# Reading the interface of a minibinder, one mutation at a time

The target was a polymerase nucleotidyl transferase domain-containing protein from Burkholderiales.

Target sequence: MHASLARRLPEIAALCKQYGVAHLELFGSATTPDFQPTTSDYDFLVELDAQAPGSRARRWTELADALESLLGRPVDLVNPRYIRNPYFLEAVNRSRTVVYDRQASQAAG

Starting minibinder, 73 residues: SPAERERLARRLIYALELAAEDGADEPDEVIMQAMIDLGLTPAEVLRIMRELRAEPEEHARVFRAAFRRLRAQ

The two are predicted to dock like this:
């Protein structure tokens, strides 16, 4: 994970708590040595907690906006439940890395 | 930009899928604002909202088809 993102992990966790994220993973270029923090986009796999308050549609769009504001770069959110292309899924699985998990966050506290 | 437009459209499609799973009868205010941010005109937004209301369990499919039509000119 690039240092420019790693130093933001506490703020990302705060957003995940605010928007009821169950699990957040980074994938794509931000997991590679080719990542350029001033020009590259961020790609996240997002699972929202269905039991948290507020509609998931609203939380999805507001989380995306909040992450873009925090990171200063475009953000692409993907729901892993709806990945249908097997070659894309394979590529995602090769690079995906955990950034936030609600259960792990609670256990650490 | 075309890349920004595509990213915003994907974001909206996922939001519509979640709304359908949650049993929403129509997109909420945030979804309408996302269509505006995507660059759709008020007339286009209203037309798409009528299409969404006509098929309340298929919002993502309805929007994807509408967006493809607009992108194809």
């Amino acid at each position: 994970m690039h240092a420019s993102l790693a130093r933001r992990l506490p703020e990302i966790a705060a957003l995940c708590k605010q928007y009821g994220v169950a699990h957040l993973e980074l994938f794509g270029s931000a997991t590679t040595p080719d990542f350029q923090p001033t020009t590259s986009d961020y790609d996240f796999l997002v699972e929202l907690d269905a039991q948290a308050p507020g509609s998931r549609a609203r939380r999805w769009t507001e989380l995306a906006d909040a992450l873009e504001s925090l990171l200063g770069r475009p953000v692409d959110l993907v729901n892993p439940r709806y990945i249908r292309n097997p070659y894309f899924l394979e590529a995602v699985n090769r690079s995906r890395t955990v950034v936030y998990d609600r259960q792990a966050s609670q256990a650490a506290g | 930009s075309p890349a920004e437009r595509e990213r915003l459209a994907r974001r909206l499609i996922y939001a519509l899928e979640l709304a359908a799973e949650d049993g929403a009868d129509e997109p909420d205010e945030v979804i309408m604002q996302a269509m505006i941010d995507l660059g759709l005109t008020p007339a286009e937004v209203l037309r798409i909202m009528r299409e969404l209301r006509a098929e309340p369990e298929e919002h993502a499919r309805v929007f994807r088809a509408a967006f493809r039509r607009l992108r194809a000119q």

All structures and mutation effects were inferred from computational predictions of the complex, not measured.

## The first helix and its charged partners

The first trial, L18D, was expected to reduce affinity sharply. In the binder's first helix, Leu18 had rested against the target's Arg56 and Trp60. Aspartate still touched Trp60, formed a salt bridge with Arg56 and hydrogen-bonded to target Asn79, but the binder shifted. Despite new backbone bonds from its Leu52, its Arg11, Tyr14 and Glu21 all lost contacts. The surface beside Trp60 probably suits a nonpolar side chain better than a charge, which is costly to strip of water.

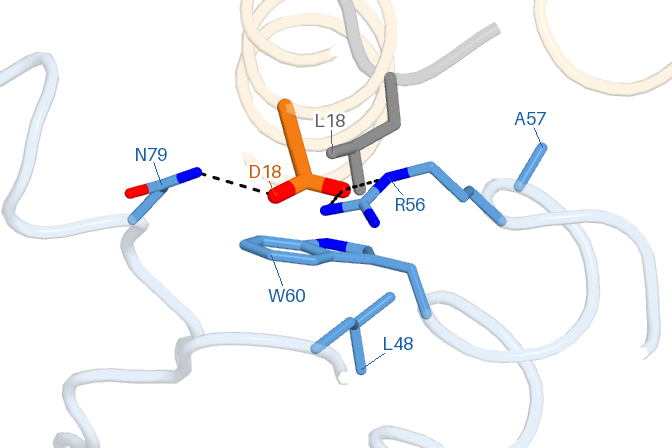
L18D, with the old side chain in gray, the new one in orange, and target residues including Arg56, Trp60 and Asn79 in blue. Each close-up shows one of several predicted models, with close polar atoms joined by dashes; the text goes by what most predictions agree on, which may be fewer bonds.

E21F, a turn further along, greatly underperformed the starting design in silico. Binder Glu21 had paired with the target's Arg56 and Arg81 and hydrogen-bonded to its Tyr82. The variant could not be placed reliably, but a phenyl ring can make none of those polar bonds, which may explain the loss.

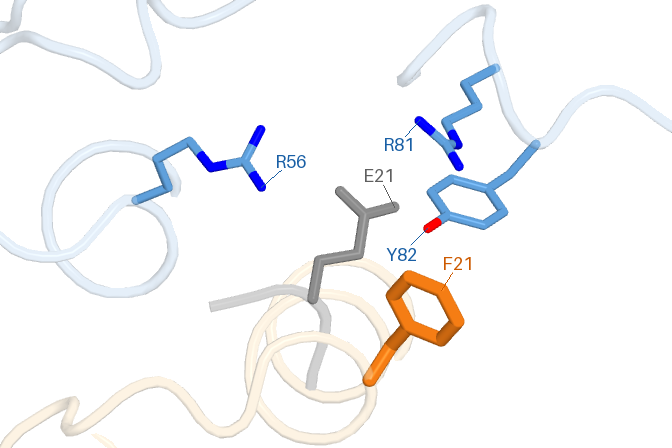
E21F laid onto the earlier design's pose, beside target Arg56, Arg81 and Tyr82.

With R11Y, predicted affinity fell steeply. Binder Arg11 had formed salt bridges with the target's Asp65 and Glu68, lain against Ala64, and made hydrogen bonds involving backbone atoms with Trp60 and Val75. No dependable arrangement emerged for tyrosine, which lacks the positive charge to complement this acidic patch.

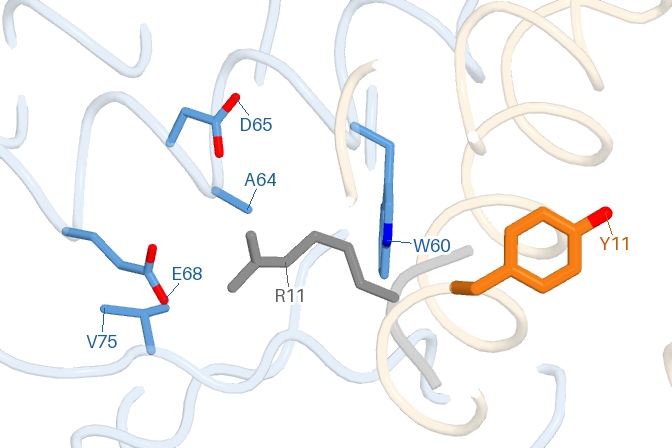
R11Y overlaid on the earlier pose, with target Trp60, Ala64, Asp65, Glu68 and Val75.

R7I underperformed by a wide margin in silico. Near the start of the helix, binder Arg7 had paired with target Asp41 while touching Pro74 and Asp76. The variant's placement was uncertain, but short, uncharged isoleucine seems a poor substitute among these aspartates.

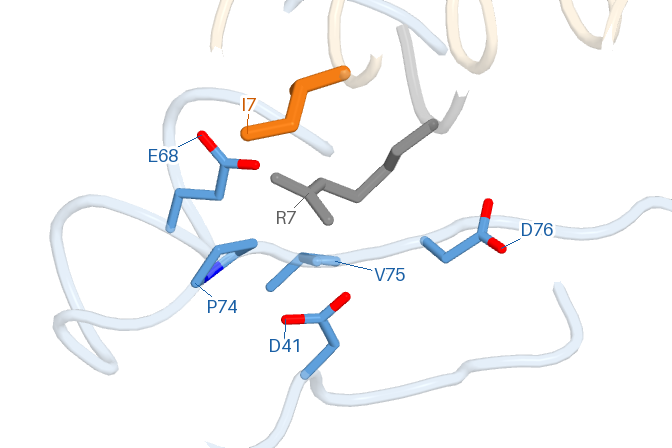
R7I near target Asp41, Glu68, Pro74 and Asp76.

A large reduction in affinity was expected from A15Y. The methyl group of binder Ala15 had sat against Ala57 in a target helix. Facing alanines let helices approach closely, so tyrosine may not have fitted, although the modelled complex was too uncertain to show a clash.

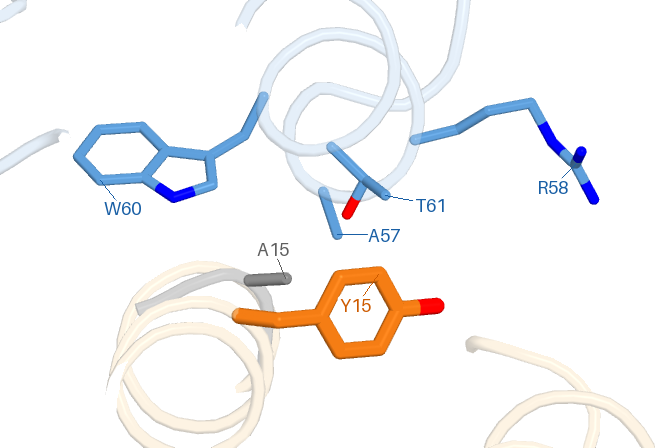
A15Y beside target Ala57, Arg58, Trp60 and Thr61.

The next trial, A15W, also fell far behind the starting design in silico. It replaced the same small contact with target Ala57 by a still larger ring and gave no trustworthy pose. Both results are consistent with little spare room at binder position 15.

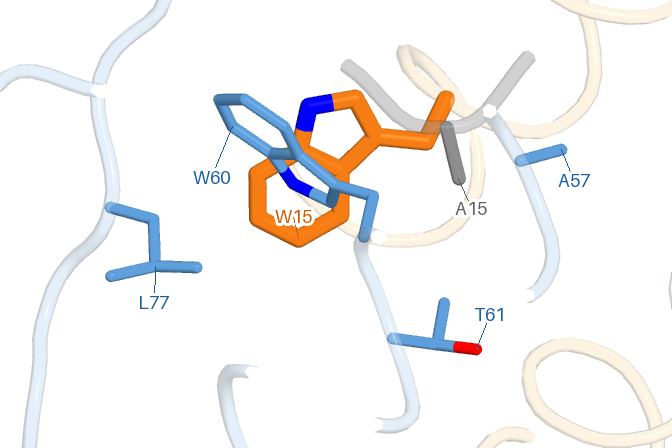
A15W placed on the earlier pose, with target Ala57, Trp60, Thr61 and Leu77.

D22Y was expected to reduce affinity substantially. Binder Asp22 had engaged target Arg56 through both a salt bridge and a hydrogen bond to its backbone. The variant's contacts could not be established, but a bulky, neutral ring is unlikely to reproduce what the compact carboxylate did.

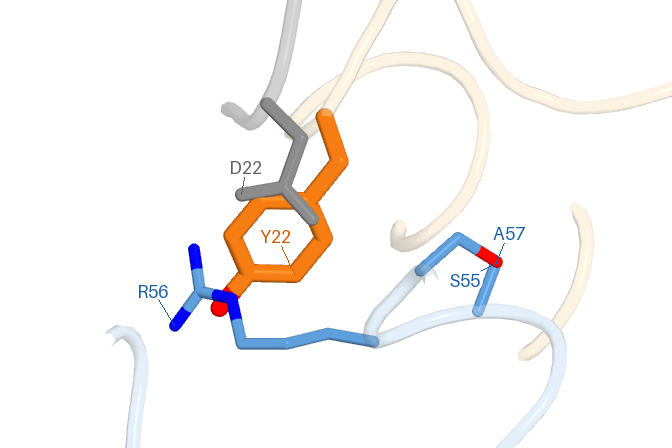
D22Y superimposed on the earlier pose, next to target Ser55, Arg56 and Ala57.

In silico, R11L underperformed heavily. Leucine suits a helix, but it cannot replace binder Arg11's salt bridges to target Asp65 and Glu68. As with tyrosine, the binding geometry was left unresolved, suggesting that nonpolar bulk alone was insufficient here.

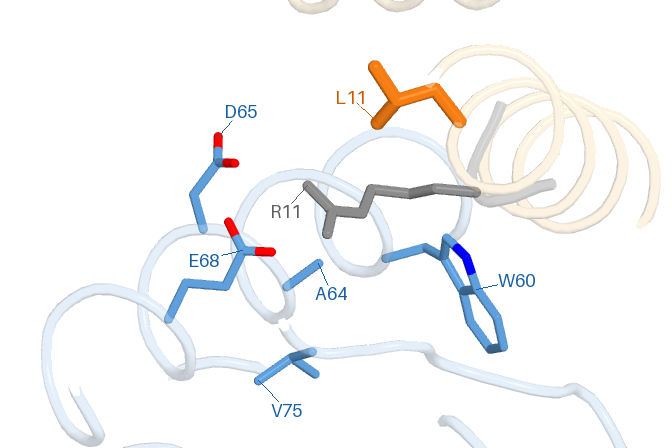
R11L laid onto the earlier pose, among target Trp60, Ala64, Asp65, Glu68 and Val75.

R7F brought a large drop in expected affinity. Phenylalanine might in principle lie against target Pro74, as binder Arg7 had, but it offers no charge to Asp41 and yielded no reliable pose. Together with isoleucine, it pointed to a preference for a basic residue. The starting design remained the running best.

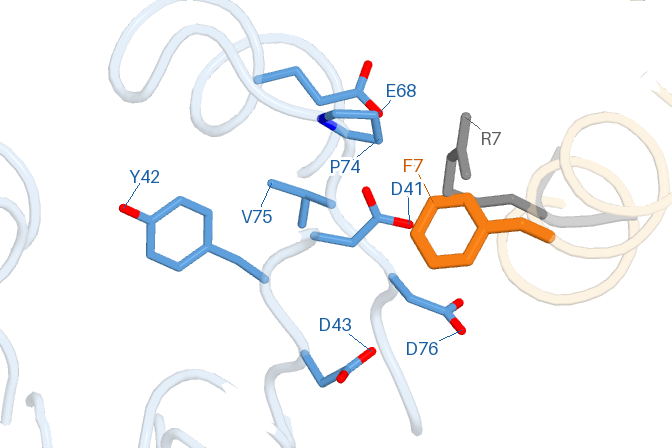
R7F overlaid on the earlier pose, with target residues including Asp41, Glu68, Pro74 and Asp76.

## The target strand beside Trp60

Y14Q was expected to enhance affinity greatly and became the running best. In the middle of the first helix, binder Tyr14 had leaned on the target's Trp60, Val78 and Asn79. Glutamine stayed against Trp60 and hydrogen-bonded both to it and to the backbone of Leu77, in a target strand. An amide can donate and accept hydrogen bonds, which may suit an accessible stretch of backbone. Elsewhere, binder Arg11, Asp28 and Ile31 gained contacts with target Thr61, Arg58 and Ala57, respectively, so the benefit may have extended beyond the mutated site.

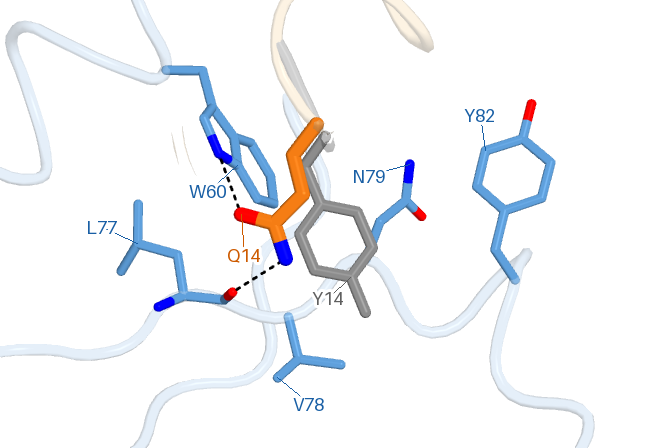
Y14Q with target Trp60, Leu77, Val78, Asn79 and Tyr82.

## The binder loop near target Arg84

Added to Y14Q, R53G outperformed the running best in silico and was carried forward. Arg53, in a binder loop, had made no consistent contact with the target, whereas glycine formed a backbone hydrogen bond with target Arg84. Glycine can adopt backbone angles that other residues disfavor, and this freedom perhaps let the two loops meet.

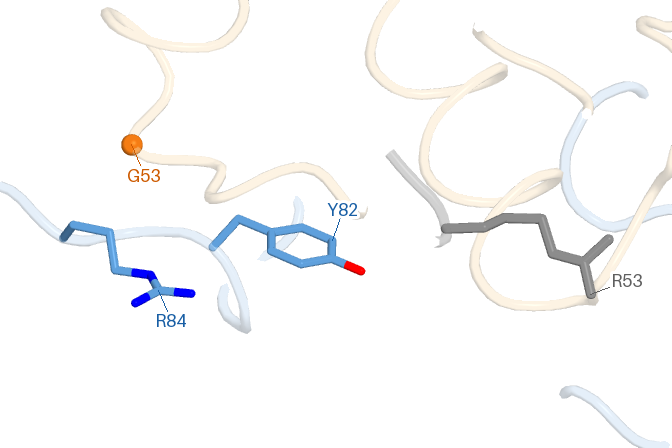
R53G with the old binder laid onto the new pose, near target Tyr82 and Arg84.

G53A was expected to reduce affinity markedly, so glycine stayed. The bond to target Arg84 disappeared, and alanine found no lasting partner. Binder His59 gained a contact with target Tyr82, while binder Ile31 lost one with target Thr61. Since neither arginine nor alanine held the bond, even a methyl group may hinder the loop shape it requires.

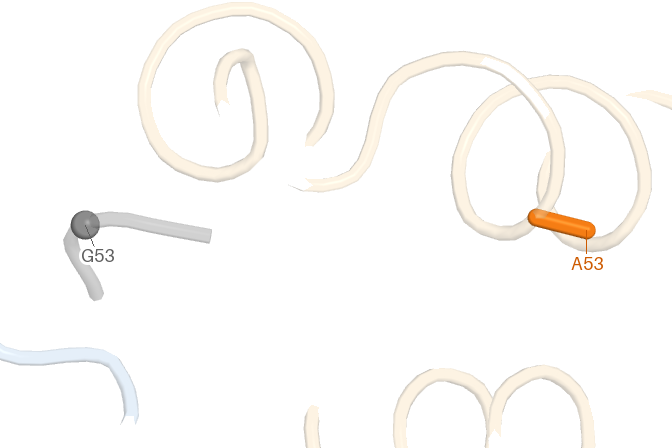
G53A with the old binder laid onto the new pose and no target residue close enough to draw.

## The first helix opposite target Tyr82

The reversion Q14Y performed about the same as the running best in silico, and Gln14 was retained. Tyrosine gave up the bond to the backbone of target Leu77 and spread across Trp60, Val78, Asn79 and Tyr82. Glutamine's large advantage in the Arg53 binder was therefore absent in the Gly53 binder. The contacts do not clearly explain why, but the comparison shows that a mutation's value can depend on the rest of the sequence.

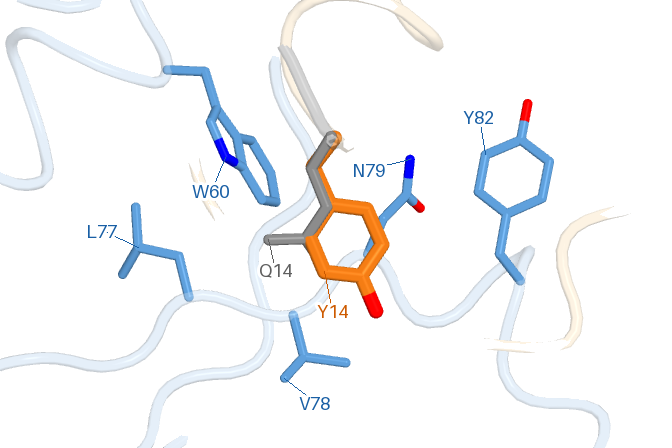
Q14Y beside target Trp60, Leu77, Val78, Asn79 and Tyr82.

E17A left expected affinity essentially unchanged and was not kept. Binder Glu17 had only grazed target Tyr82, and alanine settled against the same ring. Binder Gln14 also gained a bond to the backbone of target Asn79, while binder Ile31 lost touch with target Arg58. The glutamate's charge apparently contributed little.

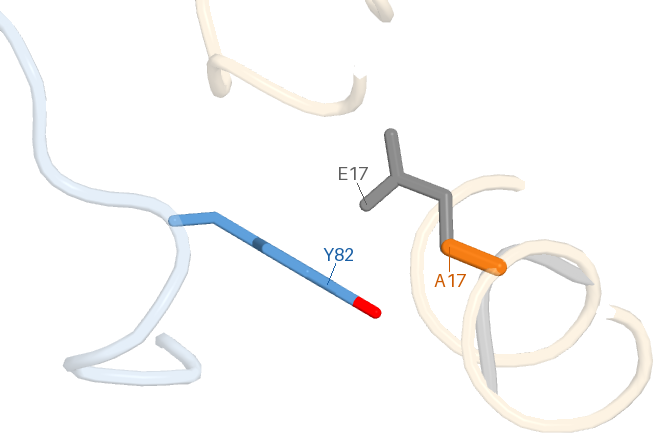
E17A next to target Tyr82.

In silico, E21Q roughly matched the running best, which kept its glutamate. Binder Glu21's salt bridges to target Arg56 and Arg81 gave way to a hydrogen bond with Arg56, and the bond to Tyr82 survived. Set beside E21F, which was tried on the starting design, this suggests that hydrogen bonding and a similar shape mattered more than negative charge.

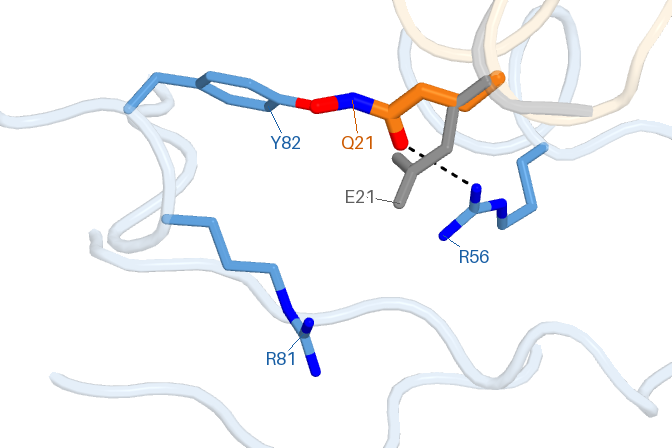
E21Q with target Arg56, Arg81 and Tyr82.

## The acidic face of the target helix

R11W greatly underperformed the running best in silico and was set aside. Like binder Arg11, tryptophan made a backbone hydrogen bond with target Trp60 and touched Thr61 and Ala64, and it also lay against Trp60 and Asp65. However, the salt bridges to target Asp65 and Glu68 and the bond to the Val75 backbone were gone. Binder Asp28, Val30 and Ile31 also lost their packing against target Arg58. Tyrosine, leucine and tryptophan all fared poorly here, most plausibly because none offers arginine's charge and far-reaching hydrogen bonds.

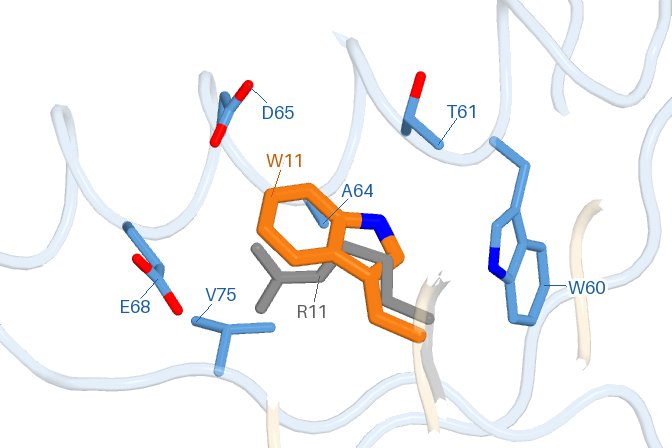
R11W among target Trp60, Thr61, Ala64, Asp65, Glu68 and Val75.

## The interface as a whole

The best design of the series carried Y14Q/R53G. It far outperformed the starting design in silico, and its interface was predicted with confidence.

Final sequence: SPAERERLARRLIQALELAAEDGADEPDEVIMQAMIDLGLTPAEVLRIMRELGAEPEEHARVFRAAFRRLRAQ

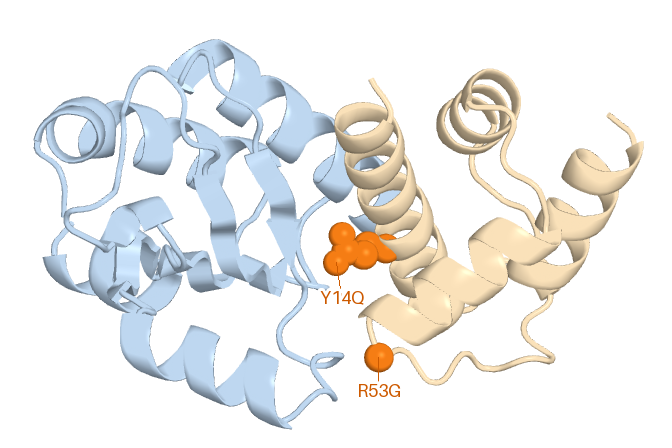
The whole final complex, with the target in pale blue, the binder in pale orange and the side chains that differ from the start as orange spheres.

The predictions favor a binder whose first helix follows the target's changing chemistry. At one end, arginines at positions 7 and 11 face an acidic patch: in the final model both paired with target Glu68, and Arg11 also with Asp65. In the middle, a small Ala15 fits against target Ala57 and a nonpolar Leu18 against Arg56 and Trp60. At the other end, Asp22 and either glutamate or glutamine at position 21 meet target Arg56.

Outside that helix, the predictions favor glycine at binder position 53, where the backbone reaches target Arg84. With that glycine present, position 14 accepted glutamine or tyrosine, and position 17 glutamate or alanine. Binder Arg10 paired with target Asp76, and binder Asp28, Val30 and Ile31 gathered around target Arg58, but their importance was not tested. The changes to avoid, according to the predictions, are nonpolar or aromatic replacements at binder positions 7 and 11, large rings at 15, 21 and 22, aspartate at 18, and even a side chain as small as alanine's at 53.